# Editing a nanobody against a TusA family sulfurtransferase

The surface this nanobody covers combines a strand rich in charged residues, the loop that follows it, and a partly hydrophobic helix face. It belongs to a sulfurtransferase TusA family protein from Bacillota.

Target sequence: MREIDARGLSCPEPVMQVNMALKAFPGEELKILVSEAHSYHNVEDLLKDKKIAYEGKELEEHYEIIARP

Starting nanobody: QVQLVESGGGSVQAGGSLRLSCAASGSTVILGTMGWFRQAPGKEREGVAALNAFSGRTYYADSVKGRFTVSLDNAKNTVYLQMNSLKPEDTALYYCAATAIAFTGALSVDDYAYWGQGTQVTVSA

Folding the sequences together gives this model.
Amino acid sequence: MREIDARGLSCPEPVMQVNMALKAFPGEELKILVSEAHSYHNVEDLLKDKKIAYEGKELEEHYEIIARP
Amino acid sequence: QVQLVESGGGSVQAGGSLRLSCAASGSTVILGTMGWFRQAPGKEREGVAALNAFSGRTYYADSVKGRFTVSLDNAKNTVYLQMNSLKPEDTALYYCAATAIAFTGALSVDDYAYWGQGTQVTVSA
């Protein structure tokens, strides 16, 4: 599992980071950290568009998404 | 593409300090993670320290925690490794590495796309 730390990045950079990781590590599970709700929802939308299974949760200071391509 | 050039290696007595530098040049690619690796003779290249250029978070191998510090000068696209309390087992060829992806704790060789040529660090007993 590879972890992407996109906390502190603003739209659209978190989605761009996830796209780069999906391309670089095809088929590998990704853990994605984002600071803001809109970044979380944008990453969800990307994964839905690519038909990639994922689980997301809100934590105390950030959001976490686990993508299972 | 991105070019990484390490400097600052040399020989030092145990307990001494060295500061390594790695200058990144030659690209418009924004680097998300920069790291330091080392390889001793007959051993595999191992991750030493990493820095997420966006969050500023740093990560270290257990063997160097409290002794080594990684930092970044964004204006110069230069990452540093301050090595204190050096031990003979720190002797190795030290490599700078970088990637556009903003990783958490990227201490695996496979995490990095760009590599420097390495700088030798030798620590005498």

All structures and binding outcomes here are computed, not measured. Numbering runs sequentially along each chain and follows no antibody scheme. Each design is made from, and compared with, the best one so far, called the parent sequence.

## F103V and D111W

In the binder's CDR3, Phe103 rests against target Arg2, Ile4 and Phe25, while Asp111 forms a salt bridge with that arginine. Would ordering F103V with D111W give a better binder?

No, a far worse one is predicted, with no reliable placement on the target. Losing both aromatic bulk and a charge pair may be responsible, but the effects cannot be separated here.

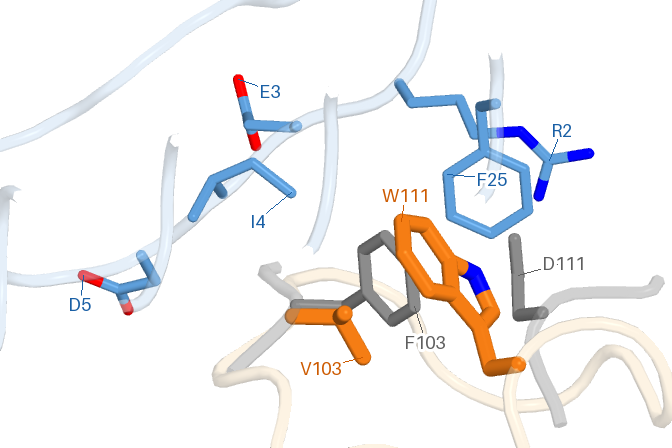
F103V and D111W near target Arg2, Ile4 and Phe25, with old side chains gray, new ones orange and target residues blue. Here and below, any dashes link polar atoms that lie close in one sampled model; the text counts only contacts that most of the models share.

## T104R and D111Q

Binder Thr104 lies against target Glu3, their backbones hydrogen-bonded, and binder Asp111 pairs with target Arg2. With T104R and D111Q, is binding tightened or loosened?

Greatly loosened, by the look of the prediction, and the binding geometry is uncertain. Both edits make CDR3 more positive, which may sit badly near target Arg2.

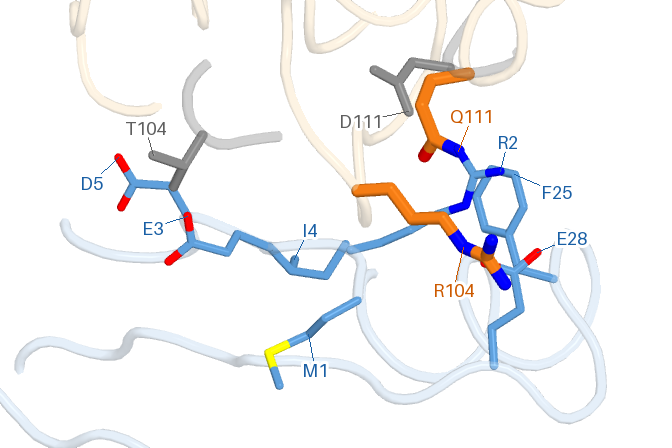
T104R and D111Q laid onto the parent's pose, near target Arg2, Glu3 and Asp5.

## A102V

The backbone of binder Ala102, in CDR3, hydrogen-bonds to target Gln17 and to the backbone of target Asp5. How does A102V look for binding?

Promising: predicted binding improves. Valine keeps both bonds and adds packing against the same residues, probably filling spare room. In CDR2, Phe54 gains contact with target Glu13, and Tyr59 replaces Ser55 in bonding to target Asp5. A102V joins the parent sequence.

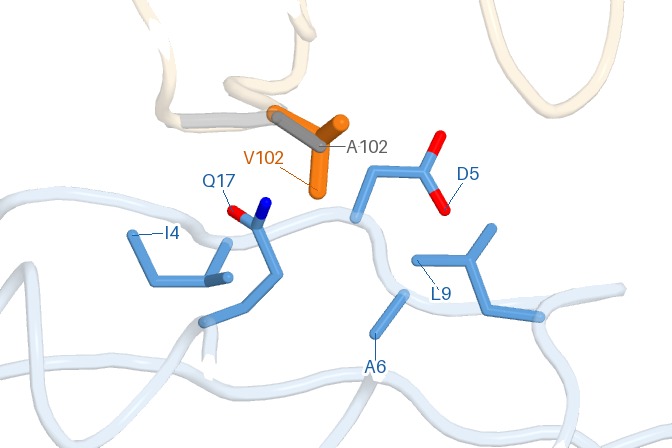
A102V beside target Asp5, Ala6 and Gln17.

## D111W

Binder Asp111 still holds its salt bridge to target Arg2. Would D111W alone be a step backward?

Yes, modelled binding worsens. Tryptophan only grazes the arginine, and a new contact between binder Ile101 and target Phe25 apparently cannot make up for the lost charge pair.

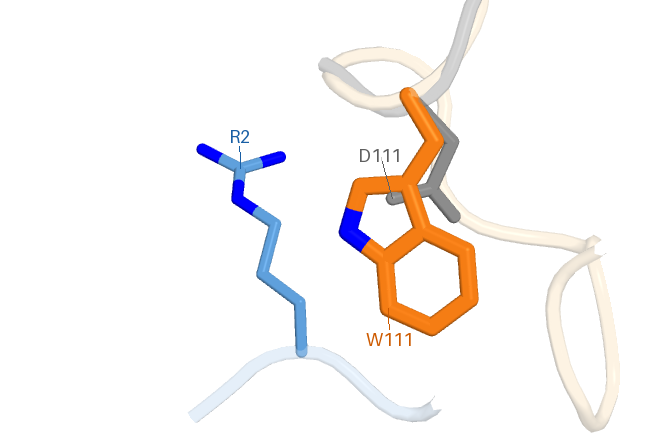
D111W beside target Arg2.

## N52Q

Binder Asn52, in CDR2, hydrogen-bonds to the backbone of target Asp5. Would N52Q give a better binder than the parent sequence?

No, a worse one is expected. Glutamine hardly meets Asp5, suggesting that its extra carbon misplaces the amide. Binder Phe54 and Tyr59 also lose their respective interactions with target Glu13 and Asp5.

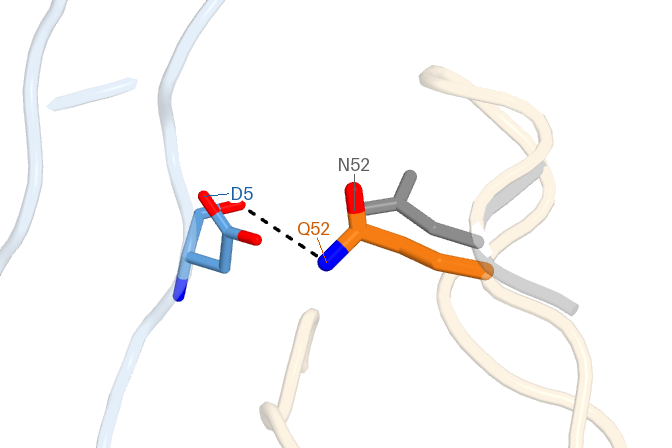
N52Q beside target Asp5.

## A100W

Binder Ala100, in CDR3, bonds to target Gln17 through its backbone. Does A100W tighten or loosen binding?

It loosens it, going by the prediction. The backbone bond survives and the large ring gains no contact, so the contacts leave the decline unexplained.

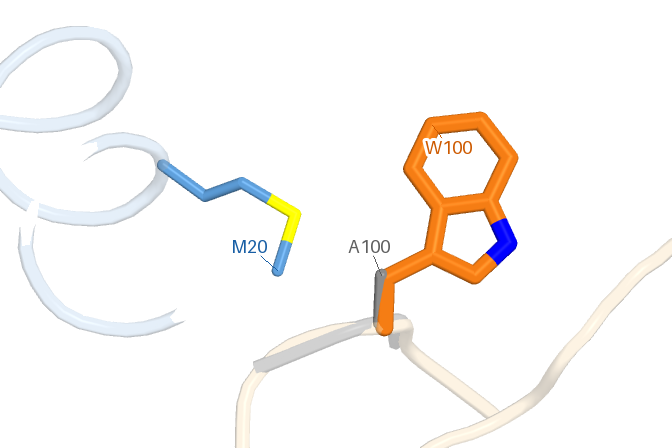
A100W beside target Met20.

## I101Y

Binder Ile101, in CDR3, leans on Met20 in the target's helix. How does I101Y look for binding?

Very poor: computed binding deteriorates sharply, and no dependable bound arrangement emerges. The long, hydroxyl-tipped ring may not fit against this hydrophobic helix face.

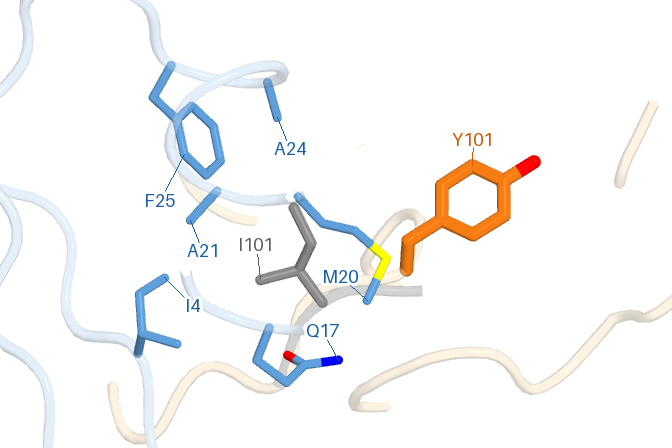
I101Y among target Met20, Ala21, Ala24 and Phe25.

## V102P

Binder Val102 engages target Asp5 and Gln17 through packing and backbone hydrogen bonds. Would V102P be a step backward?

Yes, predicted binding worsens greatly, leaving the nanobody's position in doubt. Proline lacks a backbone NH and restricts the chain's shape, so it probably disrupts pairing with the target strand.

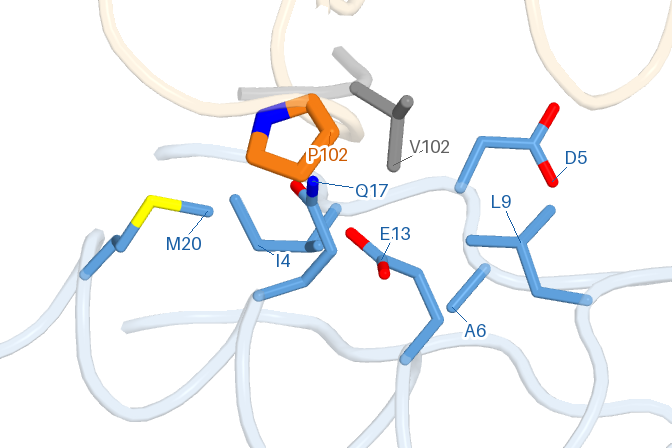
V102P laid onto the parent's pose, near target Ile4, Asp5 and Gln17.

## T104V

Binder Thr104 sits against target Glu3, sharing a backbone-to-backbone hydrogen bond and, in this parent, a further hydrogen bond. Would ordering T104V give a better binder?

Yes, a better one is predicted. Valine loses that further bond but keeps the backbone pairing and touches both target Glu3 and Asp5. Its similar branched shape, with a methyl replacing the hydroxyl, may fit the strand more snugly. The gain comes even though binder Asn52 loses its bond to target Asp5, and binder Phe54 and Arg57 lose packing against target Glu13 and Arg7, respectively. T104V is carried forward.

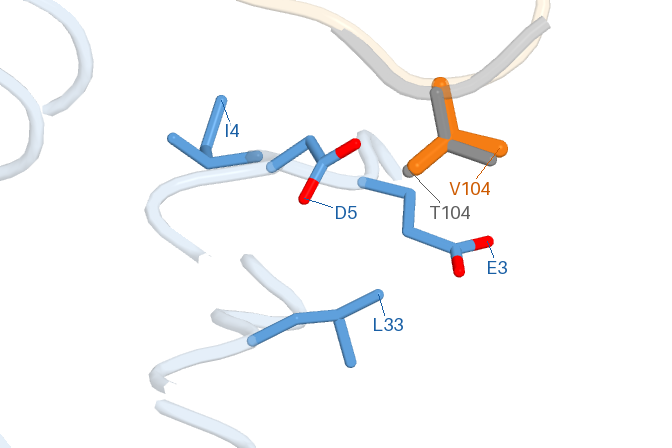
T104V beside target Glu3, Ile4 and Asp5.

## Y59K and D110Y

Binder Tyr59, in CDR2, now only brushes target Asp5, and binder Asp110, in CDR3, skims target Arg2 and Phe25. With Y59K and D110Y, is binding tightened or loosened?

Much loosened, as modelled. The lysine finds no lasting partner, while the new tyrosine makes a backbone hydrogen bond to target Arg2. These contacts do not explain so large a drop, and neither edit can be singled out.

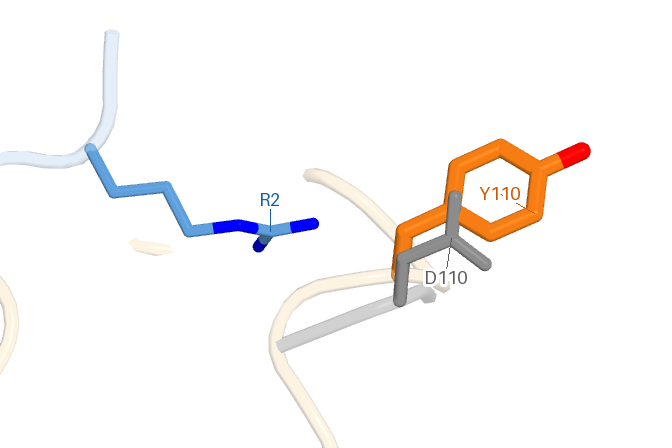
D110Y beside target Arg2.

## F103L

The ring of binder Phe103 lies against target Arg2, Ile4 and Phe25. How does F103L look for binding?

Promising: computed binding improves. Leucine retains only the Phe25 contact, but binder Ile101 now reaches target Ile4 and Phe25. A smaller hydrophobic side chain may let its neighbour settle in. F103L enters the parent sequence.

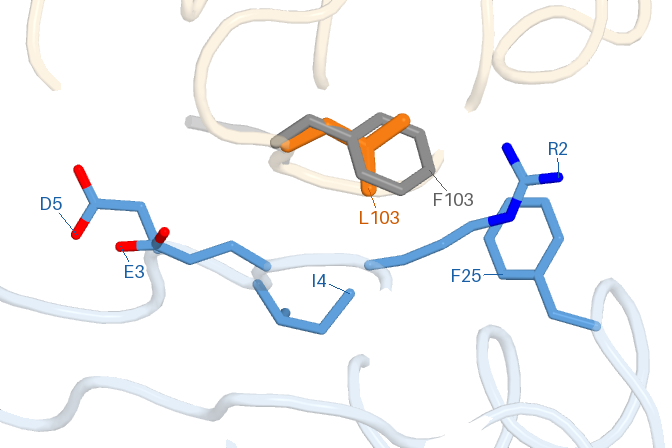
F103L near target Arg2, Ile4 and Phe25.

## G105K

Binder Gly105, in CDR3, has no consistent contact with the target. Would G105K be a step backward?

Yes, binding is predicted to worsen. Lysine finds no stable partner either, and binder Ile101 loses touch with target Ile4. The loop may depend on glycine's backbone freedom.

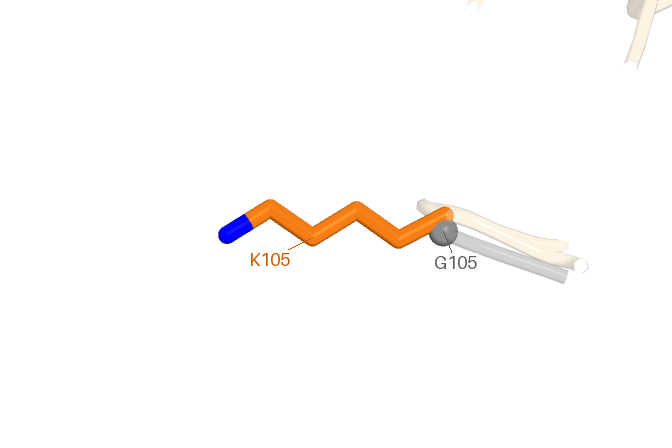
G105K, with no target residue close enough to be drawn.

## F54R and A113S

Binder Phe54, in CDR2, rests on target Leu9, while binder Ala113, in CDR3, makes no lasting target contact. Would F54R with A113S give a better binder?

Yes, according to the prediction. Arginine keeps the Leu9 contact and adds a salt bridge to target Glu13, whereas serine stays unengaged. Binder Ile101 loses contact with target Ala21, and binder Asp110 loses a backbone bond to target Arg2. The salt bridge is a plausible cause, though this design cannot apportion credit. Both edits are kept.

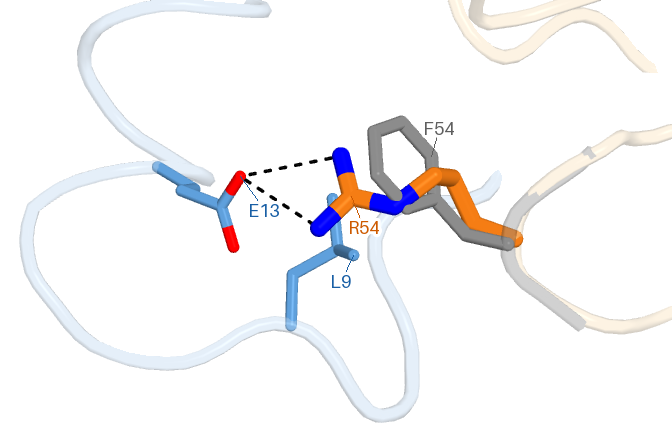
F54R beside target Leu9 and Glu13.

## I101H

Binder Ile101 nestles against target Met20 and Phe25. With I101H, is binding tightened or loosened?

Loosened, by the look of the model. Histidine touches both residues, but binder Leu103 loses target Phe25. Binder Asn52 and Tyr59 regain bonds to target Asp5, and binder Arg57 again lies against target Arg7, without rescuing the design. As with tyrosine, a ring bearing polar atoms seems to suit this patch less well than isoleucine.

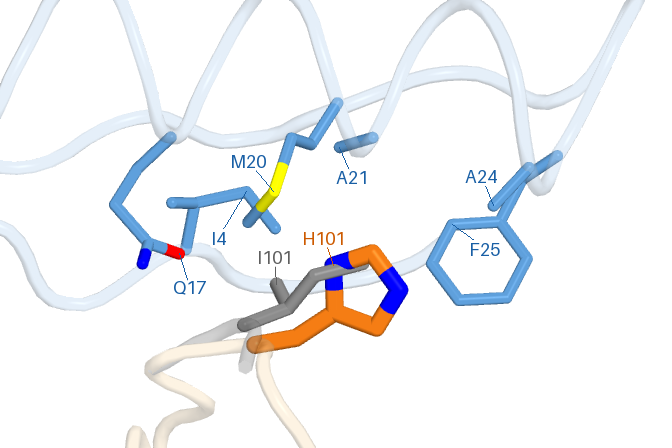
I101H among target Met20, Ala21 and Phe25.

## D111Y

Binder Asp111 pairs its negative charge with target Arg2. How does D111Y look for binding?

Poor: predicted binding deteriorates. Tyrosine lies against target Arg2 and Phe25, but the salt bridge is gone, and binder Ile101 and Leu103 both lose Phe25. As with tryptophan, an aromatic ring appears to be a weak substitute for the charge.

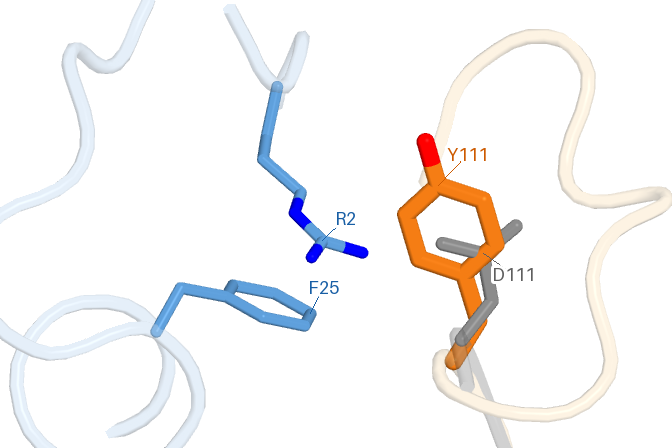
D111Y beside target Arg2 and Phe25.

## R54F

Binder Arg54 touches target Leu9 and forms a salt bridge with target Glu13. Would R54F, with binder Ser113 left in place, be a step backward?

Yes, modelled binding worsens. Phenylalanine keeps the Leu9 contact and binder Ile101 regains target Ala21, but the salt bridge disappears. This isolates position 54 and supports the inference that arginine helps through its charge.

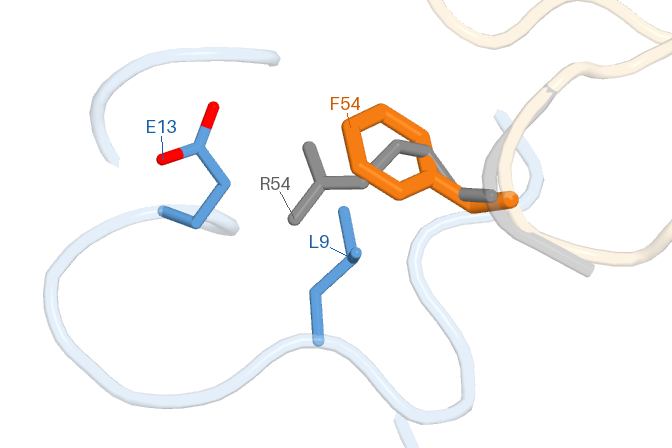
R54F beside target Leu9 and Glu13.

## R57S

Binder Arg57, in CDR2, forms a salt bridge with target Asp5 while sitting near the like charge of target Arg7. Would ordering R57S give a better binder?

No, a roughly equivalent one is predicted. Serine makes no persistent contact, so removing an attraction and a repulsion together may cancel out. The parent sequence keeps Arg57.

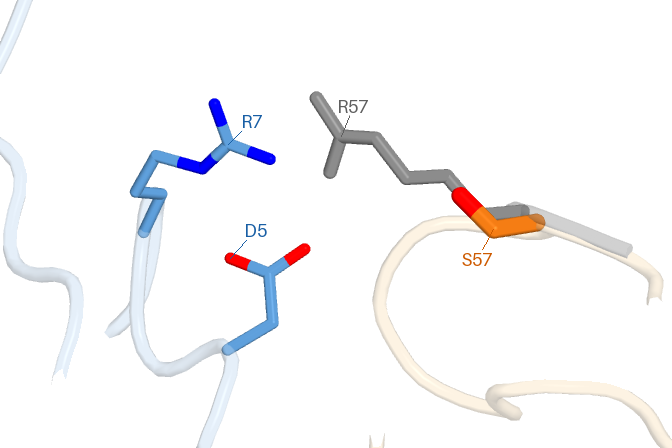
R57S near target Asp5 and Arg7.

## The resulting nanobody

The best design carries F54R, A102V, F103L, T104V and A113S. It is predicted to bind far better than the starting nanobody, and its interface is modelled with confidence.

Final sequence: QVQLVESGGGSVQAGGSLRLSCAASGSTVILGTMGWFRQAPGKEREGVAALNARSGRTYYADSVKGRFTVSLDNAKNTVYLQMNSLKPEDTALYYCAATAIVLVGALSVDDYSYWGQGTQVTVSA

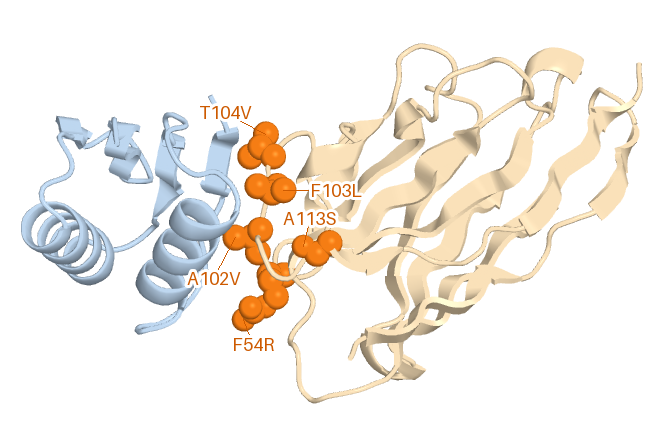
The whole final complex, with the target pale blue, the binder pale orange and side chains that differ from the start as orange spheres.

## What this target wants from a binder

The predictions favor a CDR3 whose backbone pairs with target Asp5 and Glu3 through binder positions 102 and 104, with valine at both. They also favor aliphatic side chains toward target Met20 and Phe25, supplied by binder Ala100, Ile101 and Leu103. Backbone bonds from binder positions 100 and 102 to target Gln17 complete this core.

Around it, the predictions favor complementary charges: binder Arg54 for target Glu13, and binder Asp111 for target Arg2. Binder position 57 accepts arginine or serine about equally, and Ser113 has no demonstrated contribution of its own.

On the binder, the predictions argue against proline at 102, tryptophan at 100, tyrosine or histidine at 101, aromatic replacements for Asp111, glutamine at 52 and lysine at 105. F103V, T104R, D111Q, Y59K and D110Y appear only in pairs predicted to bind far worse, so their individual effects remain open.